# Redesigning a nanobody against TusB

The target is TusB, a sulfurtransferase complex subunit from Neiella.

Target sequence: MSSVSDRPIALLYVIRDEISGNWLDLVTEDDVIVLVENGVYRQQSQLPPISRIYALTSDCSARSVEPRAQIIDHGQWVDLSLRCQHIIRI

Starting nanobody: QVQLQESGGGLVQPGGSLRLSCAASGSTSSIARMGWYRQAPGKQREQVATIWDSGGTLYADSVKGRFTISRDNAKNTVYLQMNSLKPEDTAVYYCNALQRLSTYTRTQSWGQGTQVTVSS

The predicted pose of the binder on its target:
Amino acid sequence: MSSVSDRPIALLYVIRDEISGNWLDLVTEDDVIVLVENGVYRQQSQLPPISRIYALTSDCSARSVEPRAQIIDHGQWVDLSLRCQHIIRI
Amino acid sequence: QVQLQESGGGLVQPGGSLRLSCAASGSTSSIARMGWYRQAPGKQREQVATIWDSGGTLYADSVKGRFTISRDNAKNTVYLQMNSLKPEDTAVYYCNALQRLSTYTRTQSWGQGTQVTVSS
Repeated sequence: MSSVSDRPIALLYVIRDEISGNWLDLVTEDDVIVLVENGVYRQQSQLPPISRIYALTSDCSARSVEPRAQIIDHGQWVDLSLRCQHIIRI
Repeated sequence: QVQLQESGGGLVQPGGSLRLSCAASGSTSSIARMGWYRQAPGKQREQVATIWDSGGTLYADSVKGRFTISRDNAKNTVYLQMNSLKPEDTAVYYCNALQRLSTYTRTQSWGQGTQVTVSS
């Protein structure tokens, strides 16, 4: 099981949308991105250049998307959600 | 309380080049990233090029391969090198800085803009 970062998390971006771009340049290094559902397709295009980007392994598998980001499971996603100060769902 | 000053705009023929500069002053230690946006008449402002403190960049698809953003950390200045300019690049170009004021609060500072006109 891959470990996730233990650094404090300001904003957790939970990204389900593969199209919208209006949030990309608002992200900072204090934030975390989790790609879920169709959001996992963003690994094939542009992502903000921050160090903490994760993709849900089950959603990558279901869509036949080769992970480029570090994969996580649902338990790790819950852990990140509990450690952040705010969640932004897109 | 970051102030941004753009320079380098002007009139240029298609295929030409321009280099924009944006100098930041004031509370610059809070800046998380800087970038360039543009707005043509009758259109919404759009992101052009962004550079984070890490050195990572993000470009609009319409400018990839033609524009390059860079930063001089010693001068708190970002540059936009614009090559192979097209009439559709005509716009007012704005410098923008994103500041972290607190864990939850982010704010943007904008320059006054510099006109770029690409016309024969």

Every structure and binding outcome here is computed from predicted interfaces; none has been measured.

## 1. T57I

Counting residues sequentially along each chain, we begin with one replacement in CDR2, T57I. Predicted affinity stays about the same, so the starting design remains the current lead. Thr57 only grazes the target's Pro49, and Ile57 does no more. Around it, Ser54 now touches Glu29 and Leu58 reaches Pro49, while Tyr37 loses a hydrogen bond to Asp25. A greasier side chain probably gains little where it is hardly buried against the target.

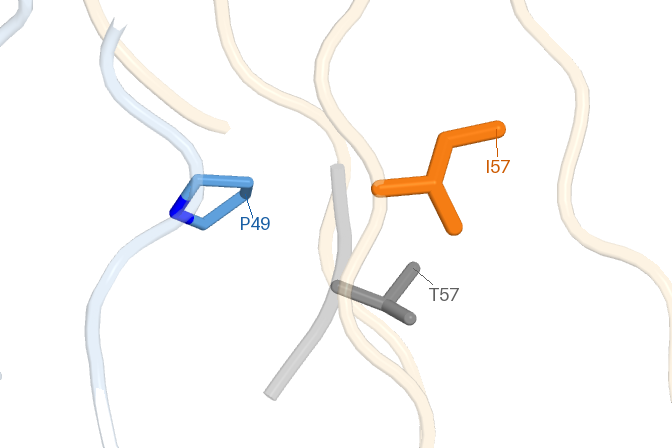
Close-up of T57I, with the old side chain gray, the new one orange and the target's Pro49 blue. Each close-up shows one of several predicted models, with close polar atoms joined by dashes; the text goes by what most predictions agree on, which may be fewer bonds.

## 2. S54M/Y59S/T103Q/R106H

Now four replacements arrive together: S54M and Y59S in CDR2, T103Q and R106H in CDR3. This is a much poorer predicted binder than the current lead, which stays. In the lead, Arg106 lies against the target's Leu11 and forms a salt bridge with Asp31, Thr103 sits on Ala10, and the backbone of Tyr59 bonds to Gln46. The new model is too uncertain to show what replaces these contacts. One plausible factor is charge, since histidine is a weaker positive partner for Asp31 than arginine, but the four changes cannot be separated.

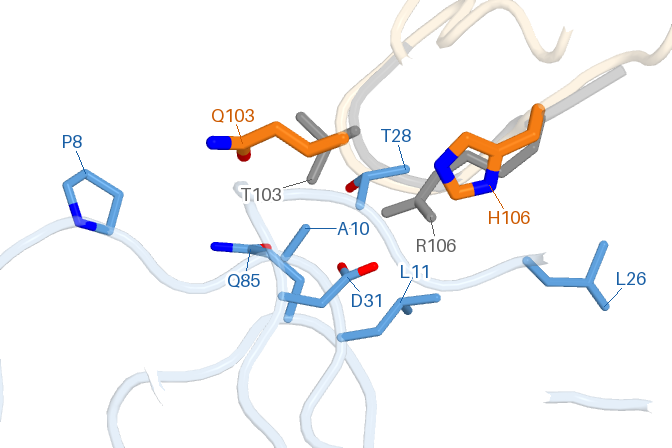
Close-up of R106H and T103Q, with target residues including Ala10, Leu11 and Asp31.

## 3. R33K/D53K

The next design pairs R33K in CDR1 with D53K in CDR2. It outperforms the current lead in silico and takes its place. The Arg33 side chain hydrogen-bonds to the target's backbone at Asp25; Lys33 does so at Leu24, Asp25 and Val27. Asp53 has no steady contact, whereas the backbone of Lys53 bonds to Glu29, and Ser54 gains bonds to Glu29 too. Trp52 gives up a bond to the backbone of Val27 but now touches Glu29. Replacing a negative charge with a positive one near Glu29 may help, though the pair is never split.

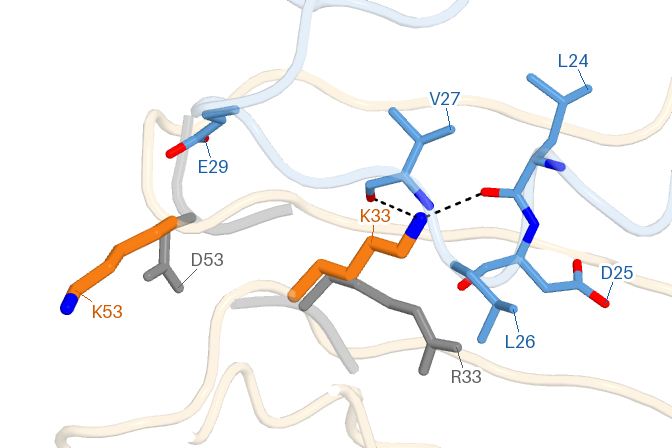
Close-up of R33K and D53K, with the target's Leu24, Asp25, Leu26, Val27 and Glu29.

## 4. K33D/L58M/T103Y/R106M

From the new lead come K33D in CDR1, L58M in CDR2, and T103Y and R106M in CDR3. The combination is predicted to impair binding severely, and the current lead holds. There, Lys33 bonds to the target's backbone around Asp25, Leu58 lies on Gln46, Thr103 on Ala10, and Arg106 pairs with Asp31. No reliable placement emerges for the replacements. Two positive charges are gone and a negative one is added beside an acidic patch, which probably hurts, but no single change can be blamed.

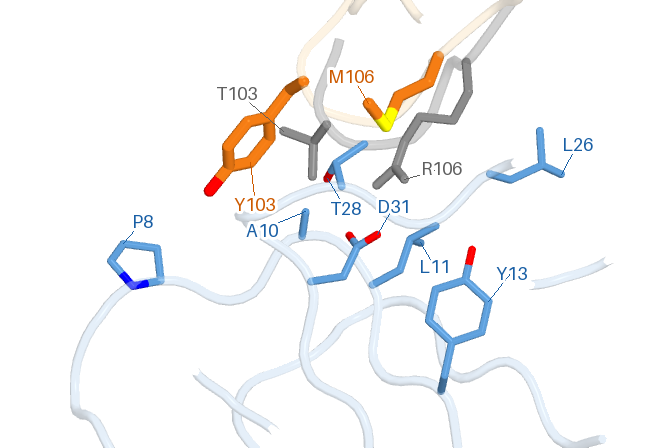
Close-up of R106M and T103Y laid onto the earlier design's pose, with target residues including Ala10, Leu11 and Asp31.

## 5. K33R/K53S/T103P/Y104I

Here K33R in CDR1 and K53S in CDR2 join T103P and Y104I in CDR3. The design underperforms the current lead in silico by a wide margin and is not carried forward. Arg33 reaches the target's backbone only at Asp25, and Ser53 makes no steady contact. Ser54 loses its bonds to Glu29 as well. Pro103 still touches Ala10 and adds Gln85, while Ile104 keeps Leu11 but loses His86 and the hydrogen bond to Gln85. The thinner polar network around Asp25 and Glu29 may explain part of the drop.

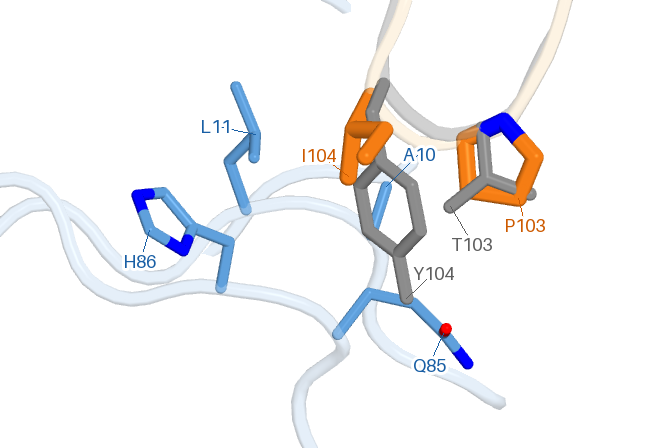
Close-up of Y104I and T103P, with the target's Ala10, Leu11, Gln85 and His86.

## 6. L98N/Y104N

Two CDR3 residues both become asparagine: L98N and Y104N. Predicted affinity decreases sharply, leaving the current lead in place. Leu98 rests on the target's Leu26, while Tyr104 covers Leu11 and His86 and hydrogen-bonds to Gln85. The new side chains cannot be placed with confidence. Polar asparagine is a poor match for greasy Leu26, which may matter here, although this design alone cannot separate the two sites.

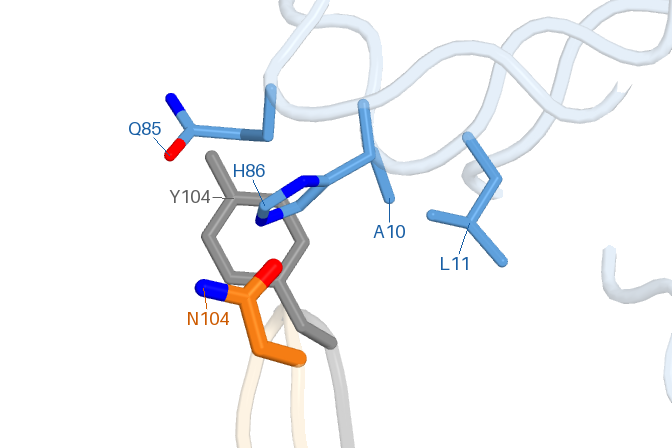
Close-up of Y104N, with the target's Ala10, Leu11, Gln85 and His86.

## 7. Y104T

This design makes Y104T in CDR3 its only replacement. It is neither a better nor a poorer predicted binder, and the current lead stays. Thr104 keeps the contact with the target's His86 but loses Leu11 and the hydrogen bond to Gln85. Since a much smaller side chain costs nothing noticeable, the tyrosine's extra contacts probably contribute little.

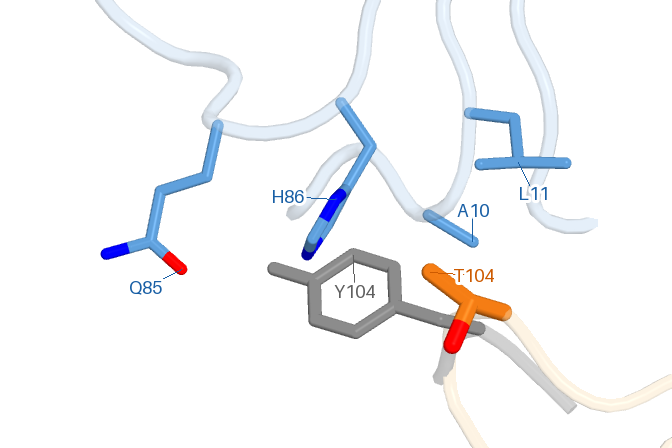
Close-up of Y104T, with the target's Ala10, Leu11, Gln85 and His86.

## 8. W52Y

In CDR2, a single replacement swaps one aromatic residue for another: W52Y. The result is a better predicted binder, and it becomes the current lead. Trp52 lies against the target's Glu29, Pro48 and Pro49; Tyr52 keeps Glu29 and Pro49 and trades Pro48 for Ile50. Elsewhere, Arg106 loses its contact with Thr28. Tyrosine is smaller yet still aromatic, so it may simply fit this surface better, though the contact list alone does not show why.

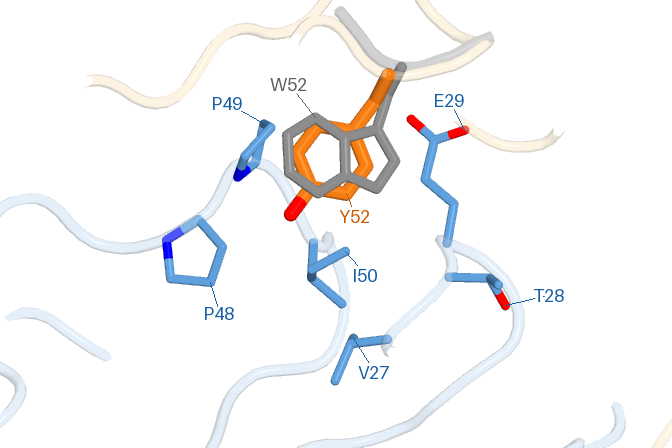
Close-up of W52Y, with the target's Val27, Thr28, Glu29, Pro48, Pro49 and Ile50.

## 9. Y59F

Still in CDR2, Y59F removes only a hydroxyl group. Predicted affinity does not move appreciably, and the current lead is kept. Before and after, residue 59 uses its backbone to hydrogen-bond to the target's Gln46. The side chain's hydroxyl therefore appears dispensable.

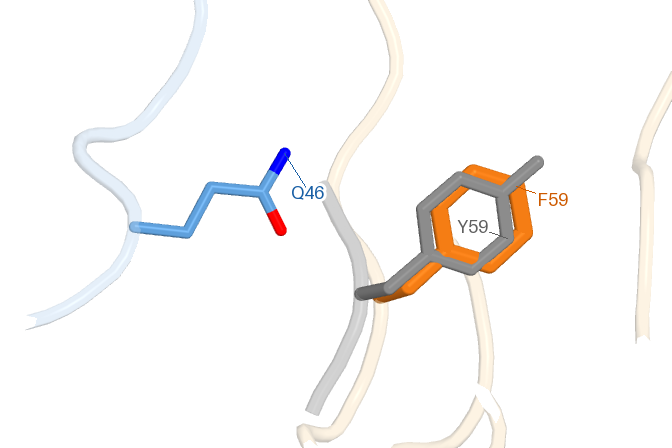
Close-up of Y59F, with the target's Gln46.

## 10. S54T/L58V/Y104E/Q108H

Four replacements follow: S54T and L58V in CDR2, Y104E and Q108H in CDR3. Binding is predicted to diminish greatly, so the current lead survives. Thr54 touches the target's Glu29 but loses both hydrogen bonds to it. Val58 moves from Gln46 and Pro48 to Pro49, Glu104 stays at His86 without Leu11, and His108 shifts from Leu26 to Asp25. Losing the polar hold on Glu29 is one possible cause among several.

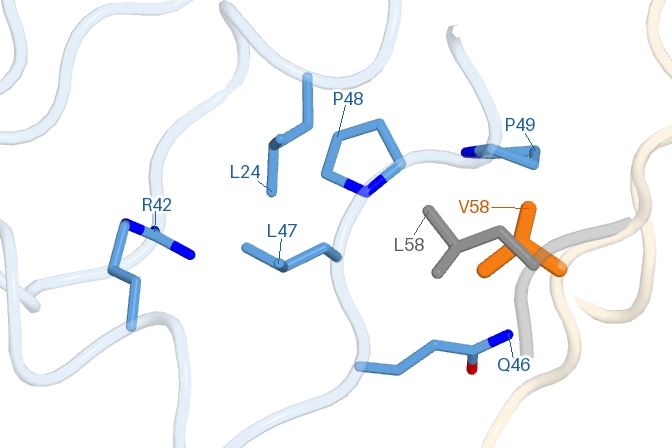
Close-up of L58V, with the target's Leu24, Arg42, Gln46, Leu47, Pro48 and Pro49.

## 11. T57N/Y104D

T57N in CDR2 is paired with Y104D in CDR3. In silico the pair matches the current lead, which therefore remains. The backbone of Thr57 had bonded to the target's Gln46; Asn57 only brushes Gln46 and Pro49. Asp104 keeps His86 and loses Leu11, while Thr103 gains contact with His86. As with threonine earlier, a smaller residue at 104 seems to be tolerated.

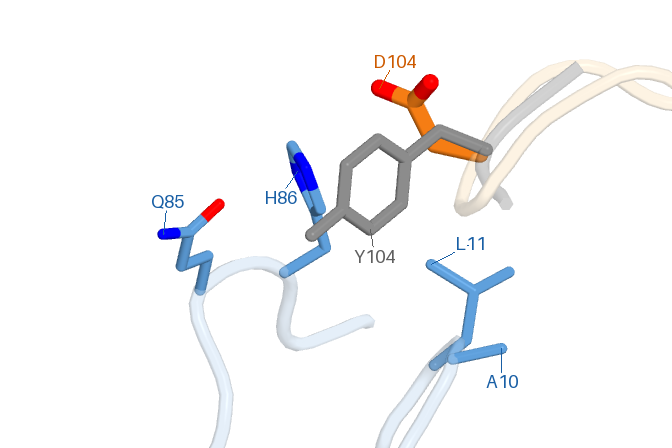
Close-up of Y104D, with the target's Ala10, Leu11, Gln85 and His86.

## 12. Y59Q

Position 59 in CDR2 returns with Y59Q. Once more predicted affinity is about level, and the current lead does not change. The backbone bond to the target's Gln46 persists. Aromatic or polar, the side chain seems to matter little while that backbone contact remains.

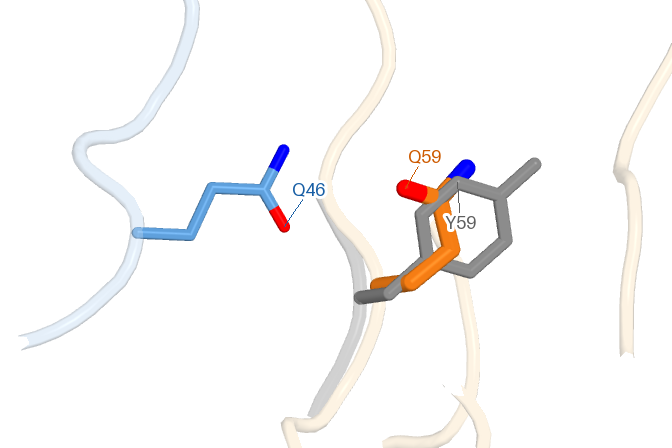
Close-up of Y59Q, with the target's Gln46.

## 13. K33R/Y52W/L98V/Y104I

This design combines K33R in CDR1, Y52W in CDR2, and L98V and Y104I in CDR3. It is a far poorer predicted binder than the current lead, which stands. The lead has Lys33 on the target's backbone from Leu24 to Val27, Tyr52 on Glu29, Pro49 and Ile50, and Leu98 on Leu26. The new interface is not modelled confidently. Valine's smaller side chain may cover Leu26 less well, but the cause remains unresolved.

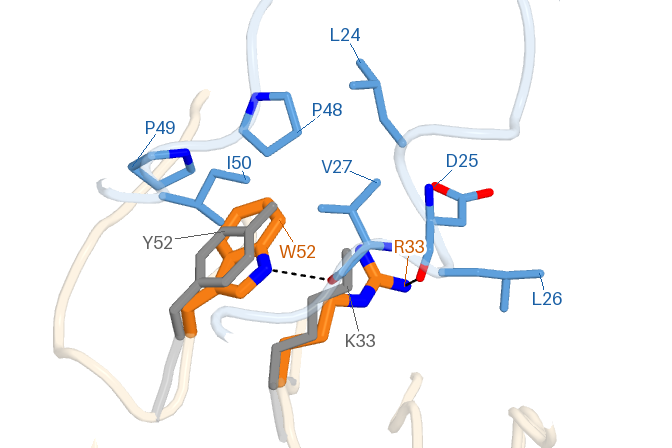
Close-up of Y52W and K33R, with target residues including Asp25, Val27, Pro49 and Ile50.

## 14. Y52V/S54R/L98H/R100W

Y52V and S54R in CDR2 meet L98H and R100W in CDR3. Together they are predicted to impair binding badly, and the current lead is retained. It has Arg100 in a salt bridge with the target's Asp30, Ser54 bonded to Glu29, and Leu98 on Leu26. Nothing dependable can be read from the new model. Tryptophan cannot supply the positive charge that Asp30 attracts, which is a likely but unisolated contributor.

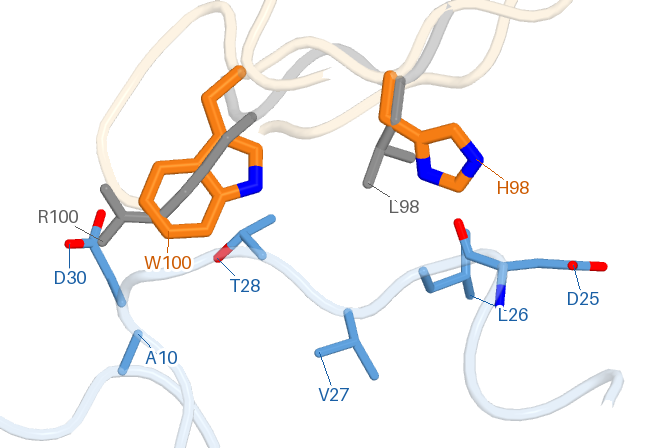
Close-up of R100W and L98H laid onto the earlier design's pose, with target residues including Leu26, Thr28 and Asp30.

## 15. S54G/T103S/Y104T/T107E

The next four are S54G in CDR2 and T103S, Y104T and T107E in CDR3. Predicted affinity increases, and this design becomes the current lead. Gly54 keeps the backbone bond to the target's Glu29 but loses the side-chain one. Ser103 stays on Ala10, Thr104 on His86 without Leu11, and residue 107 has no steady contact either way. The contacts do not explain the gain. Y104T made no clear difference alone in an earlier lead, so the benefit may lie elsewhere or in the combination.

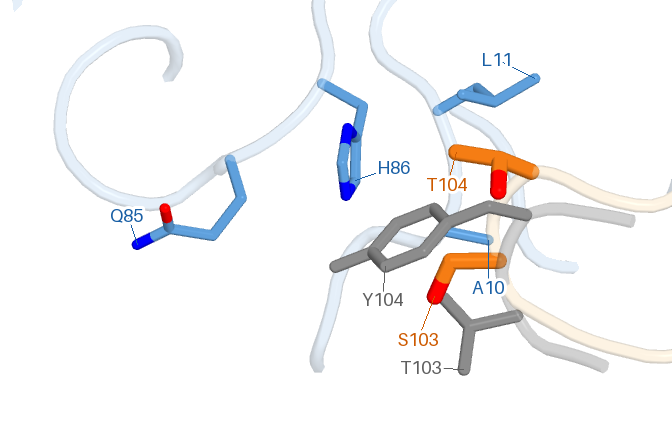
Close-up of Y104T and T103S, with the target's Ala10, Leu11, Gln85 and His86.

## 16. Y52R/R100Y/T104V/R106K

Y52R in CDR2 is joined by R100Y, T104V and R106K in CDR3. The design underperforms heavily in silico, and the current lead keeps its place. In that lead, Arg100 pairs with the target's Asp30, Arg106 with Asp31, and Tyr52 covers Pro49 and Ile50. The replacements have no trustworthy placement. Lys106 preserves a positive charge, but Tyr100 does not, and that loss opposite Asp30 may contribute.

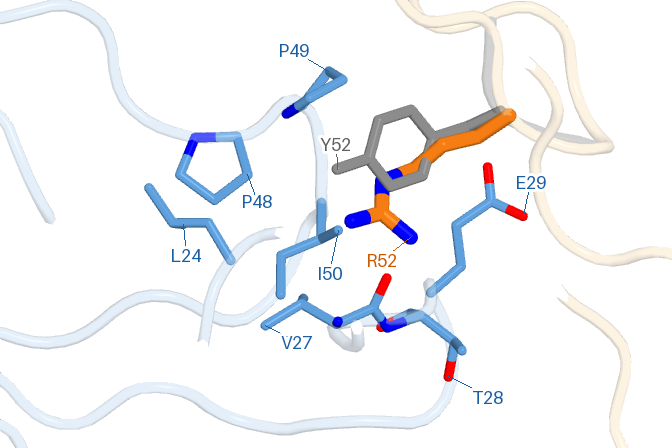
Close-up of Y52R laid onto the earlier design's pose, with target residues including Glu29, Pro49 and Ile50.

## 17. K33P/G55E/G56D/L98F

K33P in CDR1, G55E and G56D in CDR2, and L98F in CDR3 form the next set. Predicted binding falls steeply, so the current lead carries on. Lys33 had held the target's backbone near Asp25, Gly55 and Gly56 had only skimmed Glu29 and Pro49, and Leu98 had covered Leu26. The new contacts are too uncertain to interpret. Added negative charge near Glu29 could be repulsive, though the other changes may matter as much.

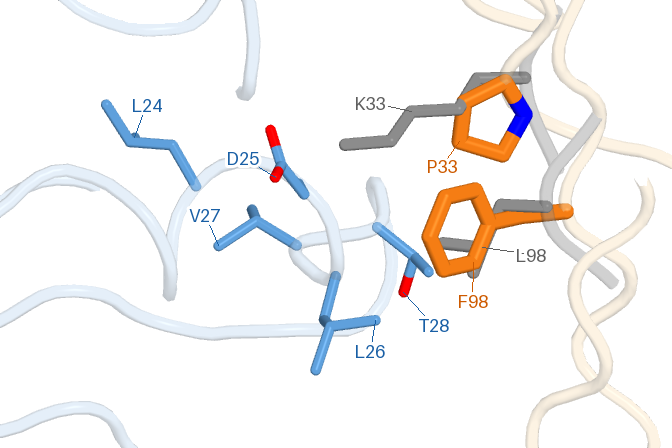
Close-up of L98F and K33P laid onto the earlier design's pose, with the target's Leu24, Asp25, Leu26, Val27 and Thr28.

## 18. A32V/Q108W

Finally, A32V in CDR1 is combined with Q108W in CDR3. This is a much poorer predicted binder, and the current lead is unchanged. Val32 still touches the target's Thr28, but Trp108 leaves Leu26 for Asp25, and Arg100 loses its contact with Thr28. The bulk of tryptophan may disturb the neighboring fit, although the pair is not separated.

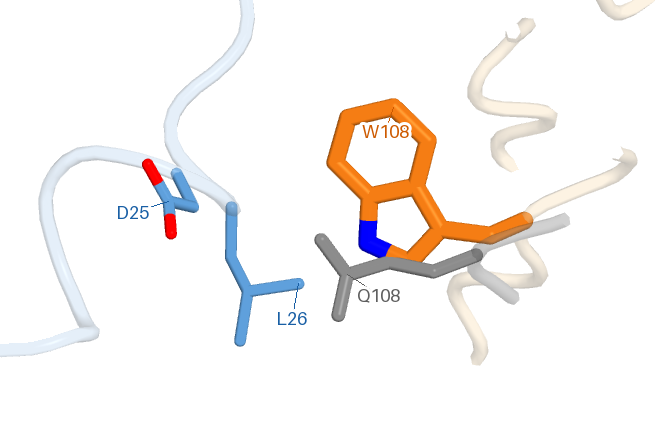
Close-up of Q108W, with the target's Asp25 and Leu26.

The overall best is the S54G/T103S/Y104T/T107E design, which also carries R33K, D53K and W52Y; it is predicted to bind far better than the start.

Final sequence: QVQLQESGGGLVQPGGSLRLSCAASGSTSSIAKMGWYRQAPGKQREQVATIYKGGGTLYADSVKGRFTISRDNAKNTVYLQMNSLKPEDTAVYYCNALQRLSSTTREQSWGQGTQVTVSS

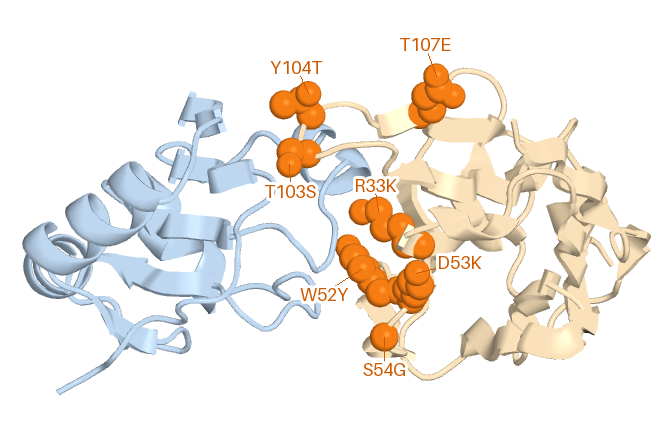
The whole final complex, with the target pale blue, the binder pale orange and the side chains that differ from the start as orange spheres.

## What this target wants from a binder

The predictions favor positive charge facing the target's acidic stretch. Lys33 holds the backbone around Asp25, Arg100 pairs with Asp30, and Arg106 with Asp31. Every departure from these residues in a lead that had them fares far worse, but always alongside other changes.

Position 52 favors an aromatic side chain, and tyrosine beats tryptophan in a direct comparison. Leucine at 98 suits the target's Leu26; asparagine, valine, histidine and phenylalanine all appear only in failing combinations. Leu58 and Gln108 also look worth keeping, with the same doubt. Near Glu29, a backbone bond from residue 54 seems useful, and glycine can supply it. A small residue at 103 sits comfortably on Ala10.

Positions 57 and 59 tolerate several side chains, and 104 accepts threonine or aspartate, so they offer room for other goals. The predictions advise against adding acids near Glu29, stripping charge opposite Asp30 and Asp31, or changing several contact residues at once, which also hides the cause of any loss.